Client: The target is a GNAT family acetyltransferase from Deferribacterales.

Target sequence: MSEIKIRNMTIDDLPKIYRLGEKVFTLNKYPNLHRVWDENEVVEFFVNDKESCFVAVDEKNEIAGFILSYIIHKASIRYGYLVWLCIDKQYEKQGIASILFDKFLEHMKKNDVETVIVDVEKSNEKALNFFRNKGFSSPKEQIYLTLNLKDKK

Starting minibinder: GLTLELMIKMFEKQAEKGRSKELPYYDGMHKIAVKAGDKKYAKIYAEEYKRADRRYTDFMAALAKLYAQQ

Backbone model:
């Protein structure tokens, strides 16, 4: 039986985080996702706000899940933005997503964050139910438009 | 994939950005605010410089670890 520990991500975690996200985050599963999972994504979270990023690890230090987030500093207000939440399939249904989220929320409160934001695809009922159960409310739908400059004359 | 080589390149780029752009910017803005007698922004830019300096130090520590893995 695996014992799960939550900690901040380290530089040695980056390749494993990338590989796990590569299996989970695809355009086929999330067709309206405006962010693309690539190598830059993981490195950018590490270099920009590693203290807001957490991993769930087993006793062999293998990654069971992660949360990547950052704090937005705007004038007199701080917002927390939870961008990626991922659980390895073999570790699902063990409450790990809740444990990761609770650690993330503790961190946000310690940093005087007033509001936490998450983006969820409208068709992703599992994620919507999870975040509603965590207290997220008042969803606002957004229209995502693109202009392909490669074809622009 | 996120290879050792790619991580080194990305961290080198971030360290160079810190050294050549972020640190000189906040230092310059701090000096401007001090000369203008603007105590509020002098404090803000001093704090931003400290943040950028800690980030730069962290980047260099990470690079040292990555170089040791080559």
């Amino acid at each position: 039986m695996s014992e799960i520990k939550i900690r901040n991500m380290t530089i040695d975690d980056l390749p494993k985080i990338y590989r796990l996200g590569e299996k989970v985050f695809t355009l086929n599963k999330y067709p309206n996702l405006h962010r693309v999972w690539d190598e830059n994504e993981v490195v950018e979270f590490f270099v920009n706000d590693k203290e807001s990023c957490f991993v769930a690890v087993d006793e062999k230090n293998e990654i069971a899940g992660f949360i990547l987030s950052y704090i937005i500093h705007k004038a007199s207000i701080r917002y927390g933005y939870l961008v990626w939440l991922c659980i390895d399939k073999q570790y699902e249904k063990q409450g790990i997503a809740s444990i990761l989220f609770d650690k993330f929320l503790e961190h946000m409160k310690k940093n005087d964050v007033e509001t936490v934001i998450v983006d969820v695809e409208k068709s992703n009922e599992k994620a919507l139910n999870f975040f509603r159960n965590k207290g997220f409310s008042s969803p606002k739908e957004q229209i995502y438009l693109t202009l392909n400059l490669k074809d622009k004359k | 994939g996120l290879t050792l080589e790619l991580m080194i390149k990305m961290f080198e780029k971030q360290a160079e950005k810190g050294r050549s752009k972020e640190l000189p910017y906040y230092d310059g803005m701090h000096k401007i605010a001090v000369k203008a007698g603007d105590k509020k922004y002098a404090k803000i830019y001093a704090e931003e410089y400290k943040r950028a300096d800690r980030r730069y130090t962290d980047f260099m520590a990470a690079l040292a670890k990555l170089y040791a893995q080559q």

Consultant: All structures here are computed models, and the binding outcomes are predictions drawn from them, not measurements.

Client: Does changing the binder's isoleucine 44 to phenylalanine compromise recognition of the target?

Consultant: No, predicted recognition improves, and this mutant becomes the baseline. The starting design has no reliable placement on the target, whereas Phe44, on the binder's second helix, rests against target His73, Lys74 and Ala75. The broad ring probably covers this stretch of strand and loop better than isoleucine can.

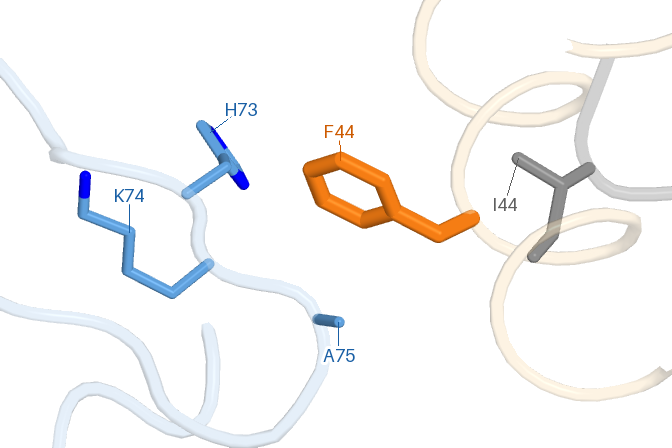
Isoleucine 44 to phenylalanine, with the old side chain gray, the new one orange, and target His73, Lys74 and Ala75 blue. Throughout, dashed lines are the polar contacts of just the one model drawn; the discussion ignores those that don't recur across predictions.

Client: Glutamine 69 to glutamate: keep or toss, binding-wise?

Consultant: Either. Predicted binding is about the same, so the baseline stays. Near the binder's end, Gln69 only grazes target Asp12. Glutamate puts a like charge beside that residue, apparently at little cost.

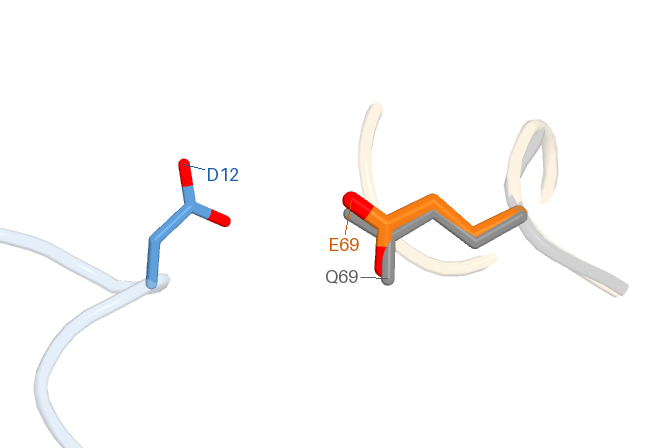
Glutamine 69 to glutamate, beside target Asp12.

Client: Evaluate the effect on affinity of methionine 10 to tyrosine with arginine 51 to aspartate.

Consultant: Predicted affinity decreases sharply. In the baseline, Met10 on the binder's first helix lies against target Glu39, Asn40 and Val43. Binder Arg51 touches and hydrogen-bonds to target His73, though near the target's similarly charged Arg78. The mutant cannot be placed reliably, and either substitution could be responsible.

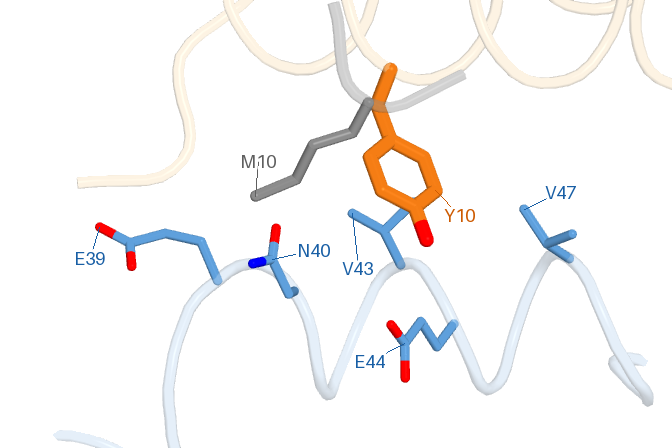
Methionine 10 to tyrosine, with target Glu39, Asn40 and Val43.

Client: Does leucine 6 to phenylalanine with aspartate 58 to leucine enhance binding?

Consultant: No, modelled binding is essentially unaltered, and neither is kept. Binder position 6 adds target Asn40 to its Glu39 contact, while position 58 trades a salt bridge with target Lys50 for packing against Phe46 and Lys50. Elsewhere, binder Met7, Met10 and Phe44 lose target Pro15, Glu39 and His73, respectively, so gains and losses may cancel.

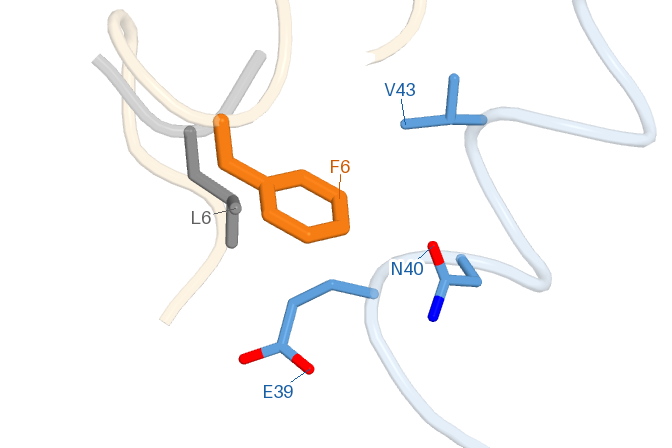
Leucine 6 to phenylalanine, with target Glu39, Asn40 and Val43.

Client: Is phenylalanine 44 to glutamate likely to make the binder stickier?

Consultant: No, it is predicted to be less sticky. Without the ring against target His73, Lys74 and Ala75, the binder's placement becomes uncertain. A carboxylate, which prefers water, is probably a poor replacement for that packing surface.

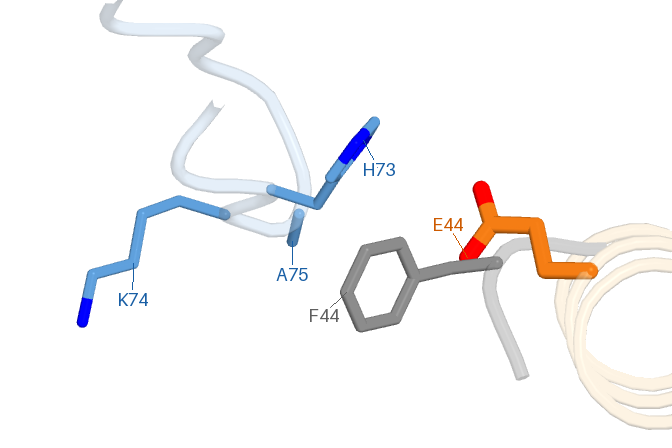
Phenylalanine 44 to glutamate, with target His73, Lys74 and Ala75.

Client: Is glutamate 48 to leucine likely to hurt the interaction?

Consultant: Yes, it is expected to hurt. Glu48, on the binder's second helix, only brushes target His73, while leucine packs against it. The added contact does not explain the decline.

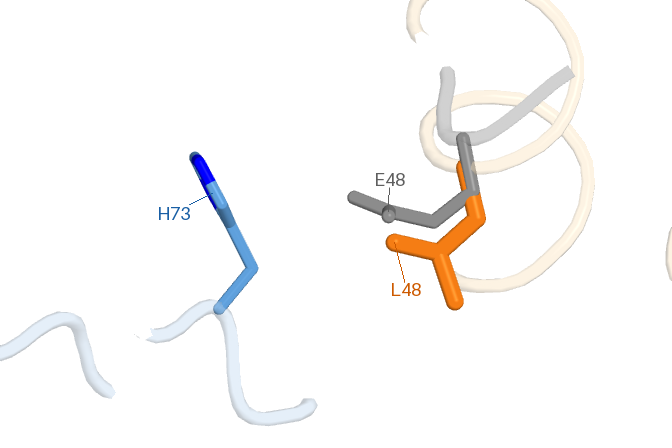
Glutamate 48 to leucine, beside target His73.

Client: Does methionine 7 to alanine compromise recognition?

Consultant: Yes, predicted recognition is severely compromised. Met7 reaches from the binder's first helix to target Leu14 and Pro15, and the mutant has no dependable bound arrangement. Alanine is presumably too short to cover this hydrophobic patch.

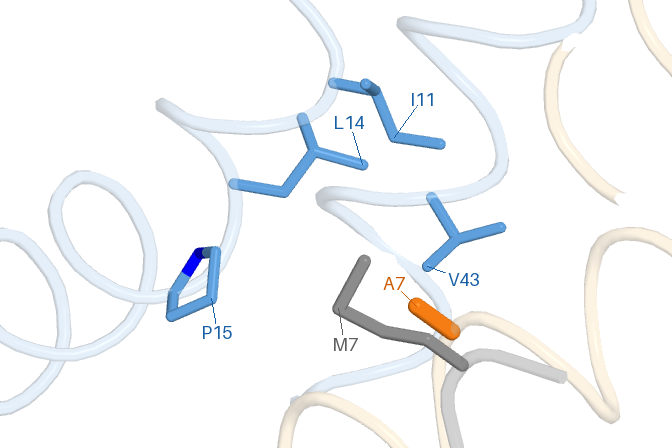
Methionine 7 to alanine, laid onto the baseline's pose, with target Ile11, Leu14, Pro15 and Val43.

Client: Glutamate 48 to asparagine: keep or toss?

Consultant: Either. Computed binding hardly changes, and the baseline stands. Binder Asn48 makes no lasting target contact, and Phe44 loses target His73. Glutamate's light touch on His73 therefore seems dispensable. Given the leucine result, this position may simply prefer a polar residue.

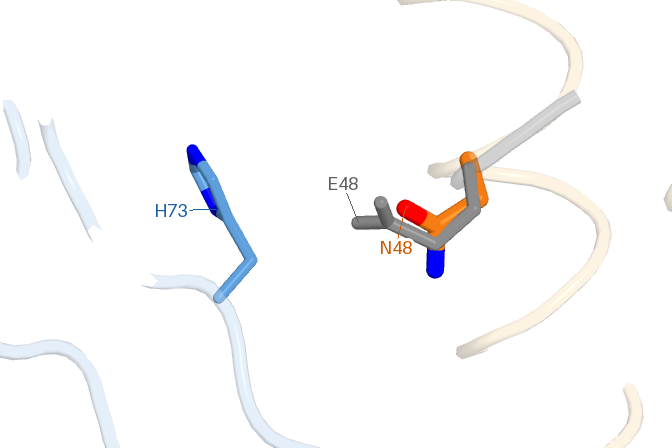
Glutamate 48 to asparagine, beside target His73.

Client: Evaluate the effect of methionine 10 to leucine on affinity.

Consultant: Predicted affinity increases, so Leu10 joins Phe44 in the baseline. Leucine meets target Glu39, Asn40 and Val43 just as methionine does, so the contacts alone don't explain the gain. Its branched, less flexible side chain may fit this target helix more snugly.

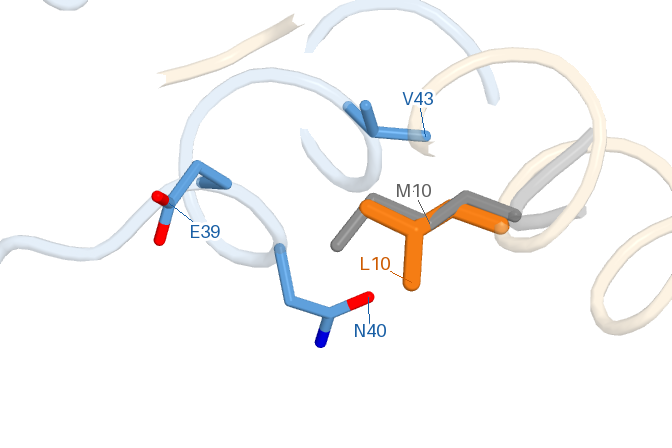
Methionine 10 to leucine, with target Glu39, Asn40 and Val43.

Client: On this baseline, does phenylalanine 44 to glutamate enhance binding?

Consultant: No, it again reduces predicted binding. Glutamate keeps none of the ring's contacts, even with the target's positively charged Lys74. Binder Lys40 and Tyr41 also leave target Ala75, and Lys40 loses its hydrogen bond to target Ser76. The ring seems to hold its neighbors against this loop.

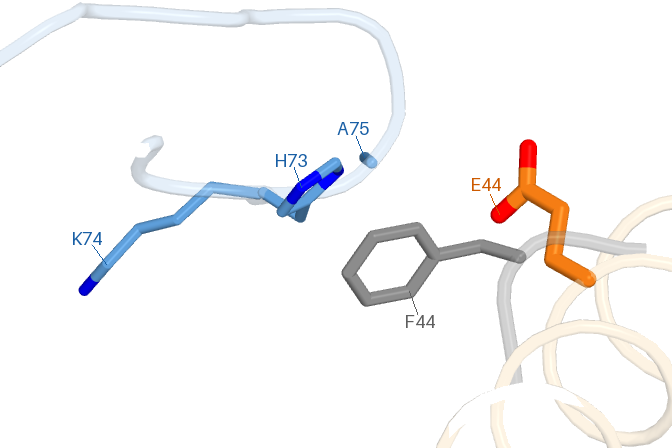
Phenylalanine 44 to glutamate, near target His73, Lys74 and Ala75.

Client: Is leucine 10 to lysine likely to make the binder stickier?

Consultant: No, the prediction is less sticky. Lysine still lies against target Glu39 and Val43, but swaps packing on Asn40 for a hydrogen bond. Binder Phe11 and Asp58 even gain packing against target Val47 and Lys50, respectively. The cost of partly burying a charge may outweigh these additions.

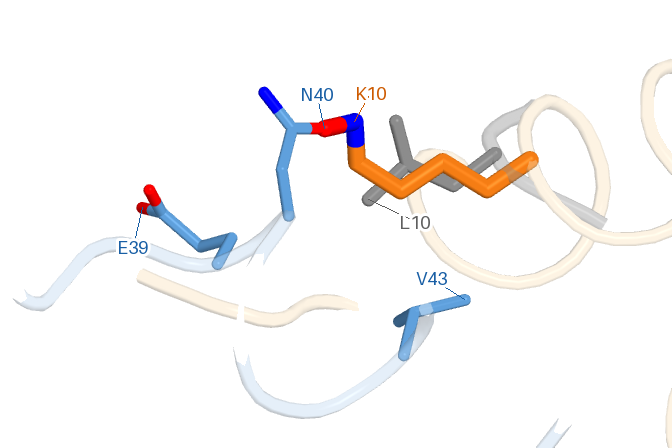
Leucine 10 to lysine, with target Glu39, Asn40 and Val43.

Client: Is phenylalanine 59 to alanine with alanine 62 to phenylalanine likely to hurt the interaction?

Consultant: No, it is predicted to help greatly, and both enter the baseline. On the binder's second helix, position 59 gives up most of its contact with target Val47. Position 62 goes from skimming target Ile11 and Phe46 to nestling against them and Lys50. Binder Phe11 also gains target Val47, and binder Gln14 gains target Glu44. Moving the ring about one helical turn may seat both helices better, though neither substitution can be credited alone.

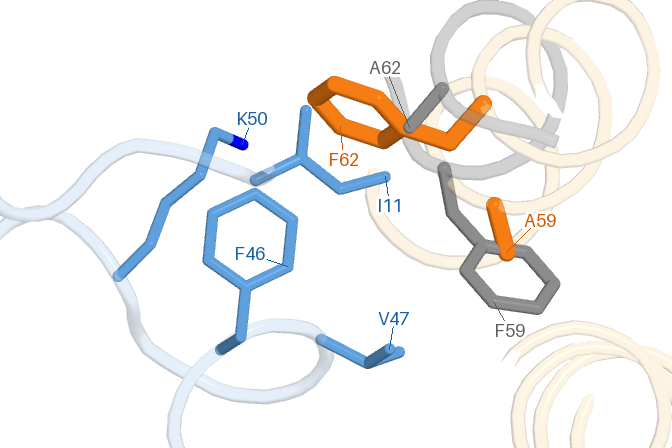
Phenylalanine 59 to alanine and alanine 62 to phenylalanine, with target Ile11, Phe46, Val47 and Lys50.

Client: Does aspartate 58 to serine with phenylalanine 62 to glutamine compromise recognition?

Consultant: Yes, modelled recognition suffers badly. At binder position 58, the salt bridge to target Lys50 becomes a hydrogen bond. Binder Gln62 retains target Ile11 and Phe46 but loses Lys50, and binder Gln14 loses target Glu44. Weaker charge pairing and a polar amide on a hydrophobic patch could both contribute.

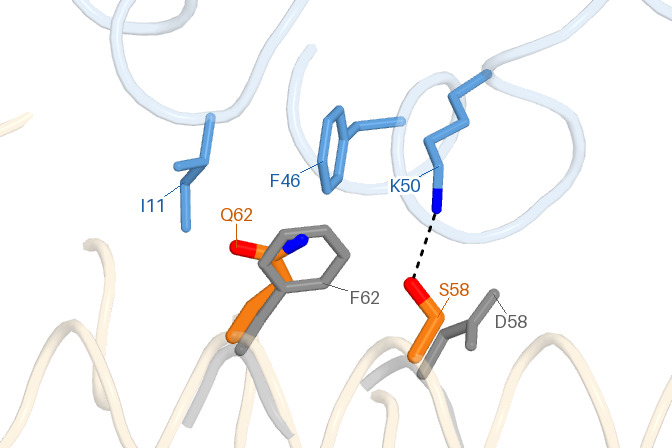
Aspartate 58 to serine and phenylalanine 62 to glutamine, with target Ile11, Phe46 and Lys50.

Client: Glutamine 14 to methionine with arginine 51 to threonine: keep or toss?

Consultant: Toss; predicted binding worsens. On the binder's first helix, Met14 preserves glutamine's contacts with target Glu44 and Val47. Binder Thr51 avoids the like charge near target Arg78 but no longer reaches His73. That loss is a plausible cause, though the paired change leaves it uncertain.

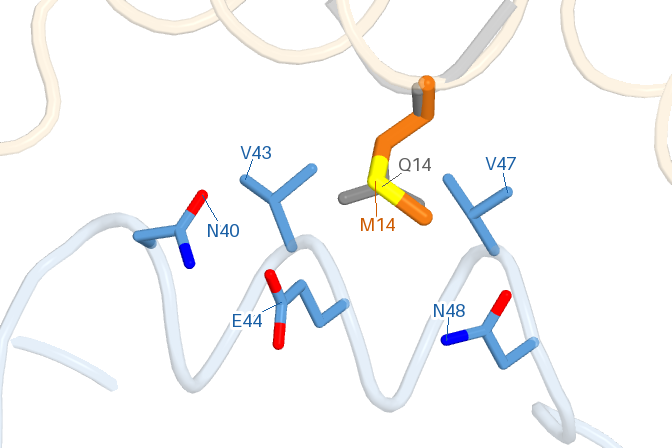
Glutamine 14 to methionine, with target residues including Glu44 and Val47.

Client: Evaluate the effect of leucine 10 to methionine on affinity.

Consultant: Computed affinity decreases steeply. Methionine keeps target Asn40 and Val43 but loses Glu39, and binder Gln14 parts from target Glu44. This reversal suggests that shape matters here as well as hydrophobicity.

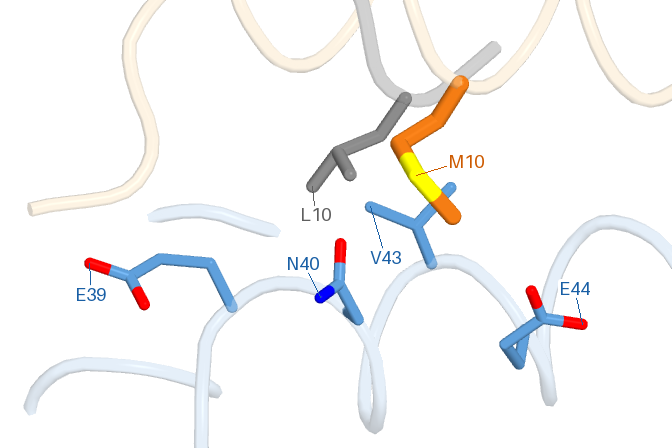
Leucine 10 to methionine, with target Glu39, Asn40, Val43 and Glu44.

Client: Does the phenylalanine 44 to asparagine mutant enhance binding?

Consultant: No, it greatly reduces predicted binding. Asparagine touches target Ala75 but misses His73 and Lys74, while binder Lys40 and Tyr41 again lose their hold on the target loop. Since a neutral amide also fares poorly, the missing ring probably matters beyond any effect of charge.

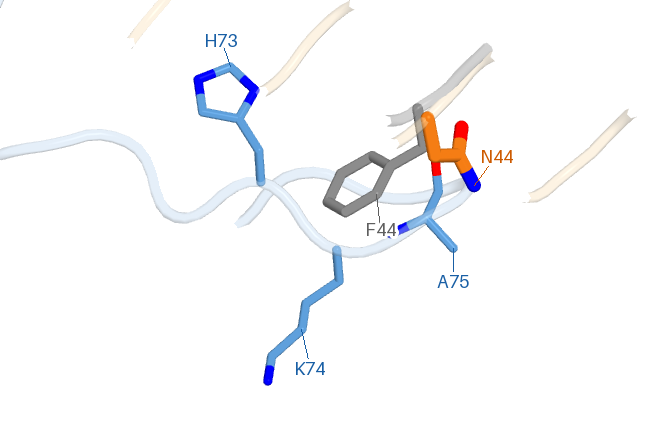
Phenylalanine 44 to asparagine, with target His73, Lys74 and Ala75.

Client: Is glutamine 14 to asparagine likely to make the binder stickier?

Consultant: No, it is expected to be less sticky. Asparagine keeps target Val47 but loses Glu44. It carries the same amide on a chain one carbon shorter, so reach appears to matter.

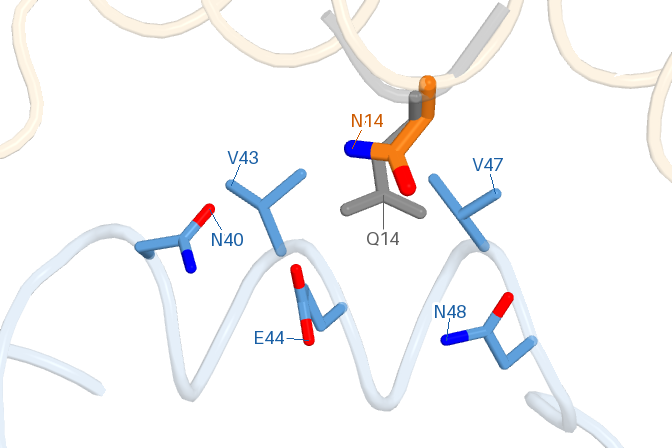
Glutamine 14 to asparagine, with target residues including Glu44 and Val47.

Client: Which design ranks best overall?

Consultant: The baseline carrying Leu10, Phe44, Ala59 and Phe62. It is predicted to bind far better than the start, with a confidently modelled interface.

Its sequence: GLTLELMIKLFEKQAEKGRSKELPYYDGMHKIAVKAGDKKYAKFYAEEYKRADRRYTDAMAFLAKLYAQQ

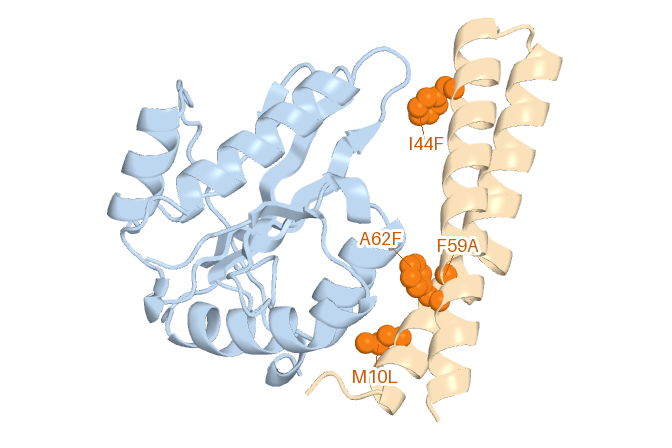
The whole final complex, with the target pale blue, the binder pale orange, and side chains that differ from the start as orange spheres.

Client: What does this target want from a binder?

Consultant: The predictions favor hydrophobic packing against the target's helices. On the binder's first helix, that means a long nonpolar Met7 against target Ile11, Leu14 and Pro15, and Leu10 against target Glu39, Asn40 and Val43. Binder Leu2, Leu6 and Phe11 extend that surface, and Gln14 has the length to reach target Glu44.

On the second helix, they favor an aromatic Phe44 against target His73 through Ala75, and Phe62, paired with Ala59, against target Ile11, Phe46 and Lys50. Binder Asp58, salt-bridged to target Lys50, and binder Arg51, against target His73, look worth retaining, though that evidence comes from paired substitutions.

They disfavor shortening binder positions 7 or 14, polar replacements at 44, lysine or methionine at 10, and leucine at 48. An added contact alone does not ensure better predicted binding.